Scientist: The target is a cation transporter, possibly just one domain of it: MPYADISDLPASVRSHLPHHAQEIYLAAFNNAWEEYAERENHEVLAHKVAWSAVKKQYEKVGKEWVRK

The starting binder is an antibody Fv: VH: EVQLLESGGGLVQPGGSLRLSCAASGFTFSPYRMSWVRQAPGKGLEWVSSIRRDGDSTYYADSVKGRFTISRDNSKNTLYLQMNSLRAEDTAVYYCARDNRSKKDDEDGDPVWGQGTTVTVSS VL: QAVLTQPASLSASPGASASLTCTLRSGINVDYLYVYWYQQKPGSPPQYLLRYLFDEFKQQGSGVPSRFSGSKDASANAGILLISGLQSEDEADYYCMIRQNGRNVFGGGTKLTVL

This is the structural model for those sequences.
């Protein structure tokens, strides 16, 4: 399901990502949700796209996500 | 082989009506989002309308909203476009397109287009 | 203001490369949208070429040669179709498309001439 704003993101995303990374996640997720709307696995795909979008600008160093 | 065959085009006066049909074969029709796209003579592509698999989720270009109605009959593998209050600027080739793939194999994701049916709106 | 802007024409020599751009208007970020590309030859319906979101999320149309590829220029807010090793058969009109709020939006098209 699409998310209205970053406060609606899963706790695992909100607790692990910096604010800007959460904005990237939200935008990429919602767009992918609409792109894959006809597929049964669309939620899984939308999460994969959202994480890929975050990883293009952020990397995990230890337990923290930092801007590349 | 995946095929889409449009029909129902023709010459009609301004203010008139036409109903376009698109017969689908060679694939499972019901899980796909379907679209109508038109092309006026010598012009580019203009998306007209789309309909999701459930038949109730419909989308229209502003230029046709309120005049055109998209529908589908999944039991007959057929897409429809009811066009009312036709105007000269609706003159175009109308293409039926299989838009988004639904649930099955990634290979079924390619958009596919029919050959088009010509609508001419002229006095 | 057009949602998608494509140059009207582009010329390139056989064997060279052509880079076709599809620029999104301000307020729509190319980074998070699939950009679809279609080829149309005179008298024929459009044919799907590919769609591109990121390198990890892209799809080549069935039977489309690998010399066609998609990319993006984020600084220009543009999708890009690259055609390398141009052949005379690549002479055609090329359209980009995006999806937004359930709507499909096409660019105006680029006529590619192979001289």
């Amino acid at each position: 399901m699409p998310y209205a704003d970053i406060s609606d993101l899963p706790a695992s995303v909100r607790s692990h990502l910096p604010h800007h990374a959460q904005e990237i996640y939200l935008a990429a997720f919602n767009n992918a949700w609409e792109e894959y709307a006809e597929r049964e696995n669309h939620e899984v795909l939308a999460h994969k796209v959202a994480w890929s979008a975050v990883k293009k600008q952020y990397e995990k160093v230890g337990k923290e996500w930092v801007r590349k | 082989e995946v095929q889409l065959l449009e029909s129902g085009g023709g010459l009609v006066q301004p203010g008139g009506s036409l109903r376009l049909s698109c017969a689908a074969s060679g694939f499972t029709f019901s899980p796909y989002r379907m679209s109508w796209v038109r092309q006026a003579p010598g012009k580019g592509l203009e998306w007209v309308s789309s309909i999701r698999r459930d038949g109730d989720s419909t989308y229209y270009a502003d230029s046709v909203k309120g005049r055109f109605t998209i529908s589908r009959d999944n039991s007959k593998n057929t897409l429809y476009l009811q066009m009312n209050s036709l105007r000269a600027e609706d003159t175009a080739v109308y293409y039926c397109a299989r838009d988004n793939r639904s649930k099955k194999d990634d290979e079924d994701g390619d958009p596919v287009w029919g050959q088009g049916t010509t609508v001419t709106v002229s006095s | 203001q057009a949602v998608l802007t494509q140059p009207a024409s582009l010329s390139a020599s056989p064997g060279a490369s052509a880079s076709l751009t599809c620029t999104l208007r301000s307020g729509i970020n190319v980074d998070y949208l699939y950009v679809y590309w279609y080829q149309q030859k005179p008298g024929s319906p459009p044919q799907y070429l590919l769609r591109y979101l990121f390198d990890e999320f892209k799809q080549q149309g069935s039977g489309v040669p690998s010399r066609f590829s998609g990319s993006k220029d984020a600084s220009a807010n543009a999708g890009i179709l690259l055609i390398s090793g141009l052949q005379s058969e690549d002479e055609a009109d090329y359209y980009c498309m995006i999806r937004q709020n359930g709507r499909n939006v096409f660019g105006g098209g680029t006529k590619l001439t192979v001289l």

How does it sit on the target?

Colleague: Every structure and binding outcome here is computed, not measured. H: and L: mark the binder's heavy and light chains, each numbered sequentially, and residues without a prefix belong to the target.

The light chain covers the helical part of the site. In CDR-L1, L:Tyr32 lies against Ile24, Ala27 and Ala28, while L:Tyr34 and L:Tyr36 meet Glu35. In CDR-L2, L:Leu53, L:Phe54 and L:Phe57 cover the surface from Lys48 to Lys56. The heavy chain reaches a charged loop, where H:Arg52 pairs with Glu38 and H:Asp106 with Arg39.

Scientist: Quick question: does H:Arg53Lys + H:Asp106Gln + L:Tyr32Arg make it bind better?

Colleague: No, it is predicted to bind far worse, so the starting design remains the incumbent. This candidate cannot be placed reliably on the target, leaving its new contacts unknown. It gives up the charge that pairs with Arg39 and the ring covering Ile24, Ala27 and Ala28. Either loss could hurt, but the mutations cannot be judged separately.

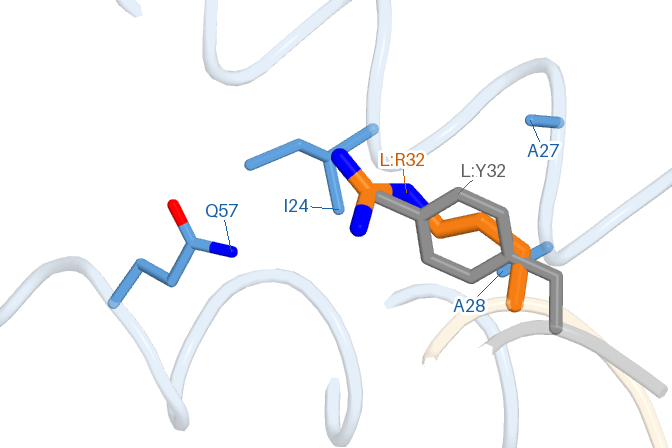
L:Tyr32Arg, with the old side chain gray, the new one orange, and target Ile24, Ala27, Ala28 and Gln57 blue. In every panel, a dashed line is a polar contact in that particular model; only those that persist from model to model count as bonds in the text.

Scientist: Gain, loss or no change from L:Leu33Lys + L:Gly102Asn?

Colleague: A predicted gain, and both mutations carry forward. L:Leu33 only rests against Asn31, whereas lysine keeps that contact and adds a hydrogen bond. In CDR-L3, L:Asn102 makes a backbone hydrogen bond to Glu34, where glycine has no consistent contact. These additions may outweigh the hydrogen bonds lost from H:Ser102 to Glu38 and from L:Tyr32 to Asn31, though neither mutation can claim the credit alone.

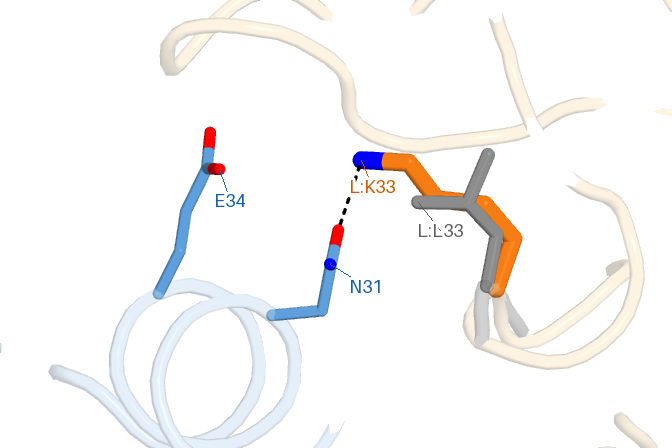
L:Leu33Lys beside target Asn31 and Glu34.

Scientist: Does L:Tyr34Thr give better affinity than the incumbent has?

Colleague: No, poorer predicted affinity. The tyrosine lies against Glu35 and Tyr36 and hydrogen-bonds to the latter. Threonine reaches only Glu35, and the salt bridge from L:Arg99 to Glu35 also goes. Although L:Phe54 picks up Val49, the short side chain probably leaves too much of this surface uncovered.

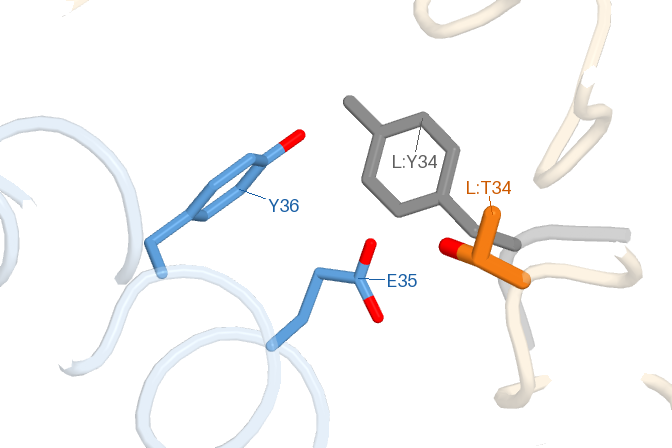
L:Tyr34Thr with target Glu35 and Tyr36.

Scientist: Does L:Asn102Lys make it bind better?

Colleague: No, predicted binding stays about the same, and the incumbent stands. Lysine preserves the hydrogen bond to Glu34, and H:Asp106 gains a backbone hydrogen bond to Arg39. The bond to Glu34 uses the binder's main chain, which may be why exchanging the side chain matters little.

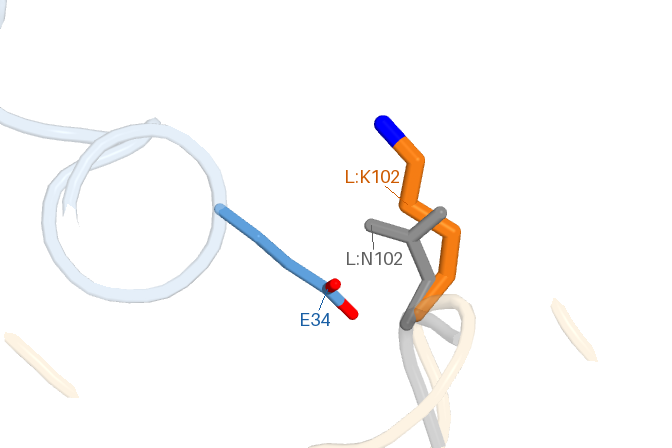
L:Asn102Lys next to target Glu34.

Scientist: Gain, loss or no change from L:Tyr36Trp + L:Asn101Phe?

Colleague: A computed loss. L:Tyr36 presses against Glu35 and hydrogen-bonds to it, while tryptophan hardly reaches it. L:Phe101 retains the backbone bond that asparagine makes to Glu34, and H:Asp106 adds one to Arg39. Losing a hydroxyl well suited to a carboxylate is a plausible cause, but the paired mutations leave that unsettled.

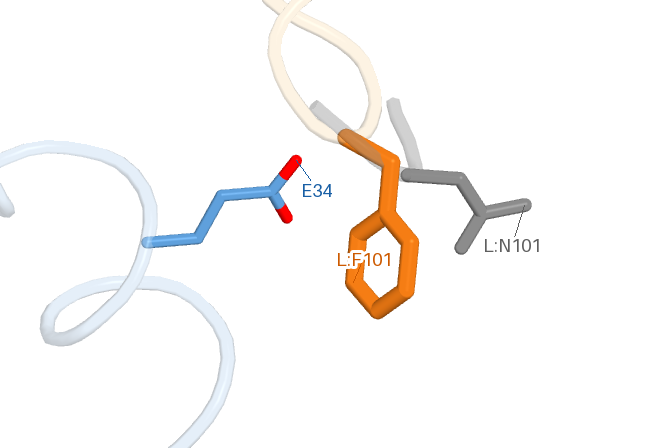
L:Asn101Phe next to target Glu34.

Scientist: Does L:Tyr32Met + L:Asn102Ala improve on the incumbent's affinity?

Colleague: No, far poorer modelled affinity. The tyrosine spans Ile24, Ala27, Ala28 and Asn31, but methionine holds only Ala28. L:Ala102 keeps the backbone bond to Glu34, and H:Arg101 settles against Arg39. The target's small alanines leave a shallow surface that suits a broad ring, so I suspect the lost coverage, although this candidate does not isolate it.

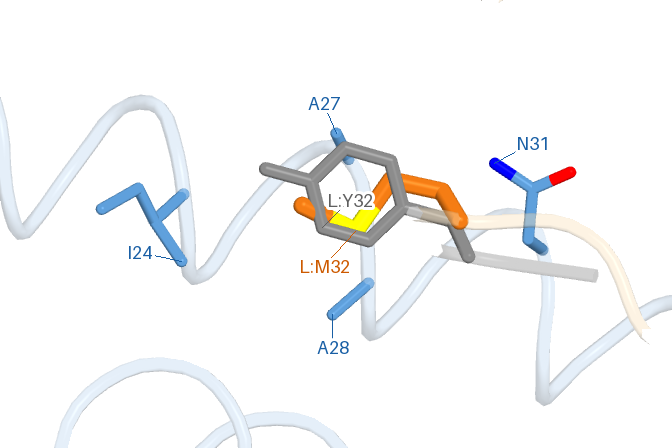
L:Tyr32Met with target Ile24, Ala27, Ala28 and Asn31.

Scientist: Does L:Asp31Glu + L:Lys33Arg + L:Tyr34Asn make it bind better?

Colleague: No, it is expected to bind far worse. L:Glu31 just grazes Lys56, and L:Arg33 engages Asn31 much as lysine does. L:Asn34 hydrogen-bonds to Glu35 and Tyr36, and L:Tyr32 gains contacts with Asn31 and Ala53. However, the ring's packing against Tyr36 disappears, as does the L:Arg99 salt bridge to Glu35. Extra hydrogen bonds may be a poor substitute for those, though any of the mutations could contribute.

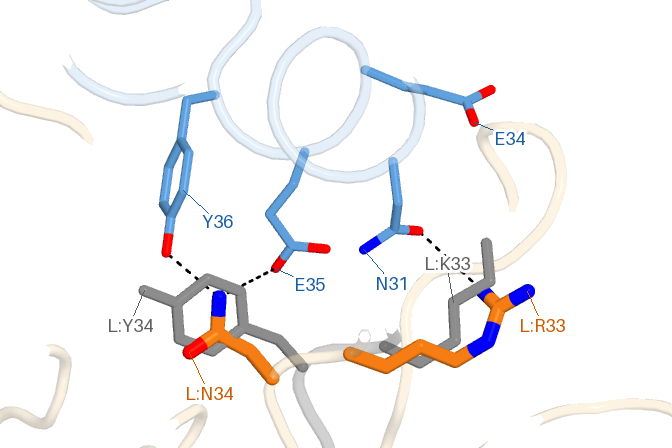
L:Tyr34Asn + L:Lys33Arg with target Asn31, Glu34, Glu35 and Tyr36.

Scientist: Gain, loss or no change from L:Phe57Met?

Colleague: A predicted loss. Phenylalanine covers Lys48, Val49 and Ser52. Methionine lets go of Ser52, and nearby L:Phe54 loses Ala53, although H:Arg101 gains contact with Arg39. A rigid, flat ring seems to support this patch better than a flexible chain, even a hydrophobic one.

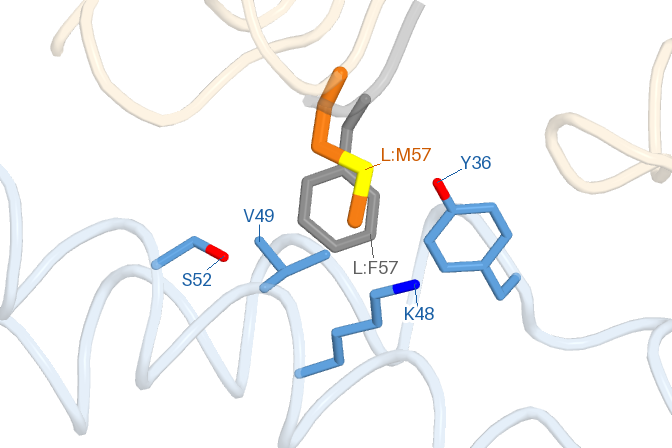
L:Phe57Met among target Tyr36, Lys48, Val49 and Ser52.

Scientist: Does L:Asn102Leu give better affinity than the incumbent has?

Colleague: No, about equal predicted affinity, so asparagine stays. Leucine keeps the backbone bond to Glu34 and also leans against that residue, while L:Arg99 loses its salt bridge to Glu35. As with lysine, the position appears tolerant of a different side chain.

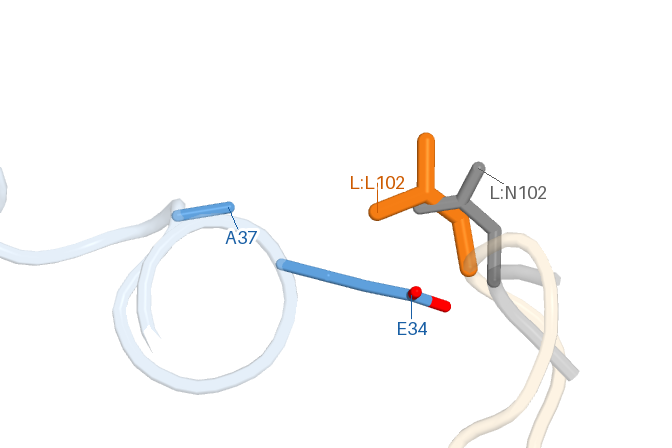
L:Asn102Leu near target Glu34 and Ala37.

Scientist: Quick question: does L:Glu56Ser make it bind better?

Colleague: No, computed binding stays about the same, and glutamate is retained. In this incumbent it only brushes Ser52 and Lys56, and serine brushes Ser52 alone. With so little contact to lose, the negative charge appears dispensable here.

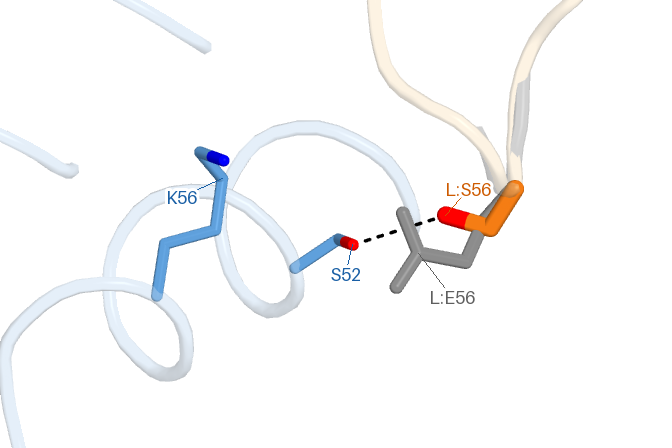
L:Glu56Ser near target Ser52 and Lys56.

Scientist: Gain, loss or no change from H:Arg101Thr?

Colleague: A predicted gain, making this candidate the incumbent. The CDR-H3 arginine only skims Glu38 and Arg39, and threonine only skims Glu38, so direct contact explains little. Elsewhere, H:Asp105 gains a salt bridge to Arg39. Removing a positive charge near Arg39 may ease repulsion and let that pair form.

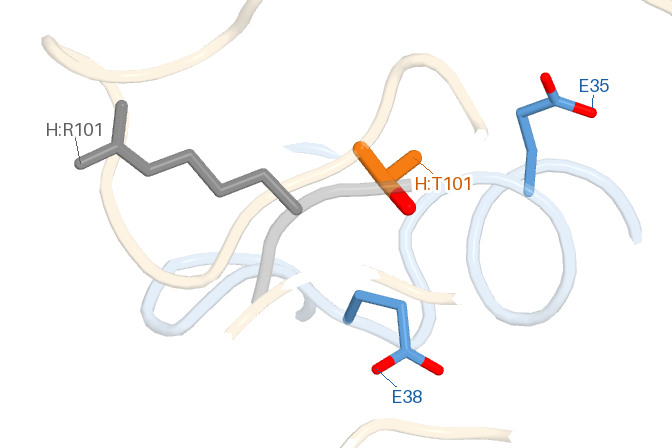
H:Arg101Thr with target Glu35 and Glu38.

Scientist: Does L:Tyr32Leu give better affinity than this new incumbent has?

Colleague: No, poorer modelled affinity. Both side chains touch Ala27, Ala28 and Asn31, so the local partners do not explain the drop. Leucine may cover them less fully than a flat ring, which would also fit the arginine and methionine candidates. Farther away, the H:Asp105 salt bridge to Arg39 is lost.

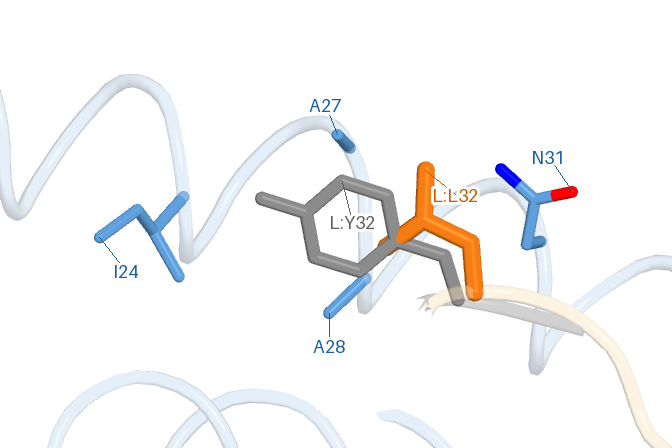
L:Tyr32Leu with target Ile24, Ala27, Ala28 and Asn31.

Scientist: Does H:Arg52Leu make it bind better?

Colleague: No, it is predicted to bind worse. This CDR-H2 arginine forms a salt bridge with Glu38 and a hydrogen bond to the Ala37 backbone. Leucine still rests on Glu38 but can make neither bond, and H:Asp105 loses its bridge to Arg39. New packing by H:Arg53 on Glu38 and L:Asn102 on Glu34 apparently fails to compensate.

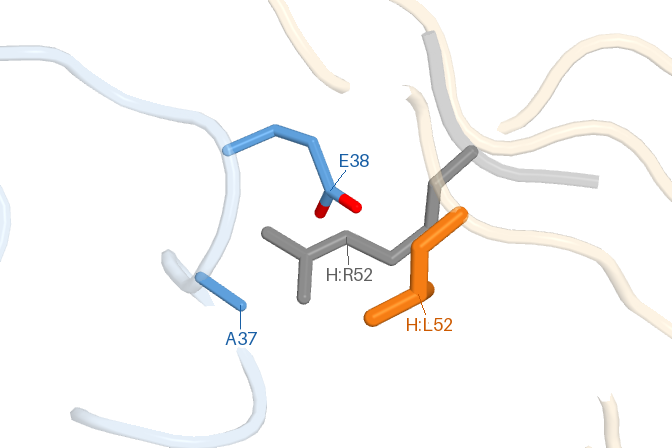
H:Arg52Leu beside target Ala37 and Glu38.

Scientist: Gain, loss or no change from H:Lys103Ile + L:Tyr34Leu + L:Tyr36Arg?

Colleague: A large predicted loss. H:Ile103 trades lysine's salt bridge with Glu40 for contact with target Tyr36. L:Leu34 keeps Glu35 but loses both the packing and the hydrogen bond to that target tyrosine. L:Arg36 replaces a hydrogen bond and snug contact at Glu35 with a salt bridge. The blame cannot be divided, but an attractive new charge pair does not rescue the combination.

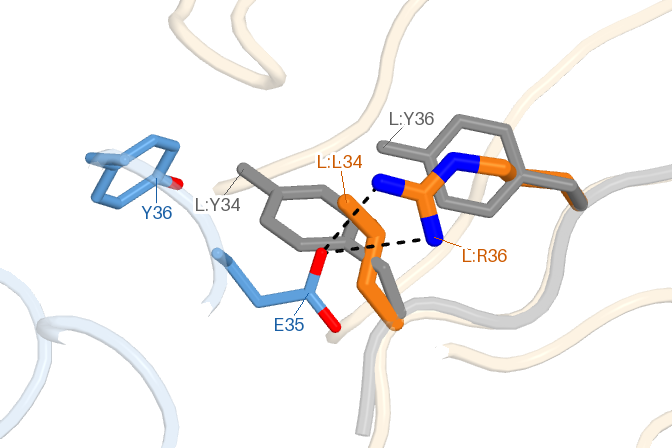
L:Tyr34Leu + L:Tyr36Arg with target Glu35 and Tyr36.

Scientist: Does H:Thr101Arg + H:Lys103Asn + L:Gln100Lys improve on the incumbent's affinity?

Colleague: No, poorer expected affinity. H:Asn103 only brushes the target loop, giving up lysine's salt bridge to Glu40. H:Arg101 returns to the edge of Glu38 and Arg39, undoing a favorable mutation. Either could account for the decline. L:Lys100, like the glutamine it replaces, has only marginal contact with Glu34.

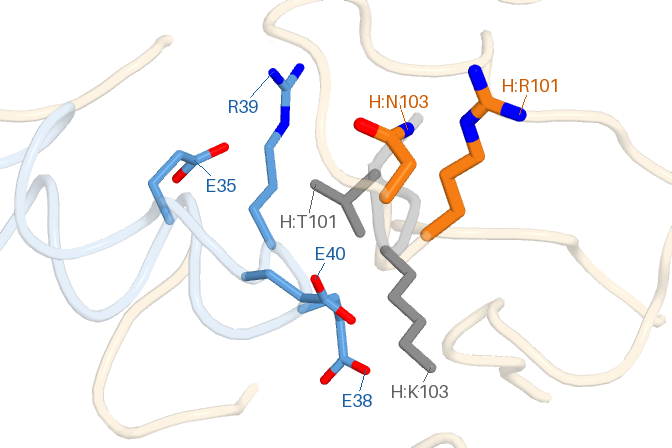
H:Lys103Asn + H:Thr101Arg with target Glu35, Glu38, Arg39 and Glu40.

Scientist: Quick question: does L:Glu56Trp make it bind better?

Colleague: No, it is predicted to bind far worse. In the current incumbent, glutamate forms a salt bridge with Lys56, which tryptophan scarcely contacts. Serine also removes the charge and is tolerated in the earlier incumbent, so charge alone is an unlikely explanation. Tryptophan's bulk may fit poorly, though the contacts do not establish that.

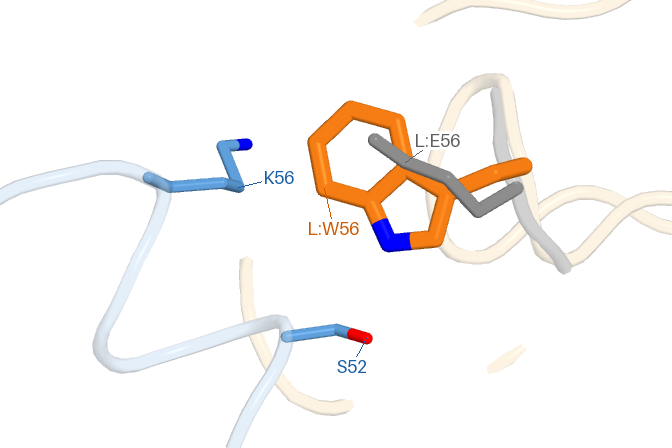
L:Glu56Trp near target Ser52 and Lys56.

Scientist: Gain, loss or no change from H:Pro31Asn + H:Arg53Tyr + H:Asp105Glu?

Colleague: A computed gain, and all three carry forward. H:Tyr53 lies against Glu38 and makes a backbone hydrogen bond to it, where arginine only grazes it. H:Glu105 leaves aspartate's partner, Arg39, to touch and hydrogen-bond to Asn41. H:Asn31 has no lasting target contact. Meanwhile, H:Arg33 takes over the Glu38 salt bridge from H:Arg52, L:Lys33 pairs with Glu34, and L:Arg51 no longer sits close to the like-charged Arg39. The benefit may come from this wider rearrangement.

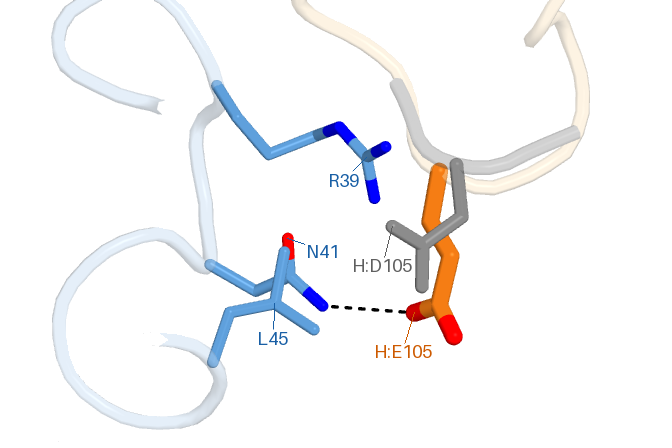
H:Asp105Glu with target Arg39, Asn41 and Leu45.

Scientist: Does H:Glu105Asp give better affinity than the incumbent has?

Colleague: No, about equal predicted affinity, so glutamate stays. Aspartate still touches Asn41 but exchanges the hydrogen bond there for a backbone one to Arg39. Since either acid serves, the preceding gain probably owes more to H:Pro31Asn, H:Arg53Tyr or both.

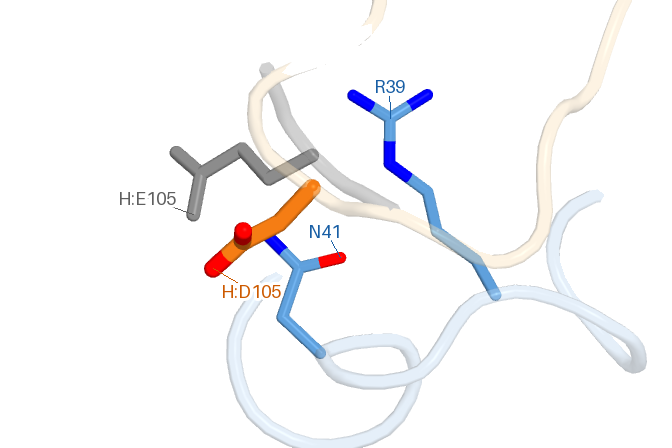
H:Glu105Asp beside target Arg39 and Asn41.

Scientist: Which candidate ranks best overall?

Colleague: The one carrying L:Leu33Lys + L:Gly102Asn + H:Arg101Thr + H:Pro31Asn + H:Arg53Tyr + H:Asp105Glu. It is predicted to bind far better than the starting design, with a confidently modelled interface.

Its sequence is: VH: EVQLLESGGGLVQPGGSLRLSCAASGFTFSNYRMSWVRQAPGKGLEWVSSIRYDGDSTYYADSVKGRFTISRDNSKNTLYLQMNSLRAEDTAVYYCARDNTSKKEDEDGDPVWGQGTTVTVSS VL: QAVLTQPASLSASPGASASLTCTLRSGINVDYKYVYWYQQKPGSPPQYLLRYLFDEFKQQGSGVPSRFSGSKDASANAGILLISGLQSEDEADYYCMIRQNNRNVFGGGTKLTVL

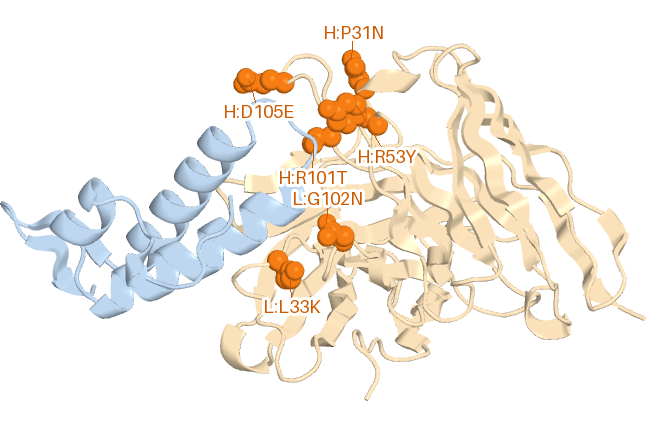
The whole final complex, with the target pale blue, the binder pale orange and the side chains that differ from the start as orange spheres.

Scientist: What does this target want from a binder?

Colleague: Along the helices, the predictions favor aromatic rings: L:Tyr32 over Ala27, Ala28 and Asn31, L:Tyr34 against Glu35 and Tyr36, and L:Phe57 over Lys48 and Val49. Single mutations support each of these. L:Leu53 and L:Phe54 complete the patch but are never varied. With evidence only from combined mutations, the predictions also favor L:Tyr36 hydrogen-bonding to Glu35 and L:Lys33 reaching Asn31 and Glu34.

At the loop from Glu38 to Asn41, they favor carefully placed polar groups: H:Arg52 and probably H:Tyr53 against Glu38, H:Lys103 probably kept near Glu40, either acid at H:105, and threonine over arginine at H:101. In the best candidate, H:Arg33, H:Asp108 and H:Lys104 supply opposite charges for Glu38, Arg39 and Glu40, respectively.

There is latitude at L:102, which bonds through its backbone, and L:56 accepts serine as well as glutamate. The predictions argue against tryptophan at L:56, leucine at H:52, and trading the light chain's contacting rings for smaller or more flexible side chains.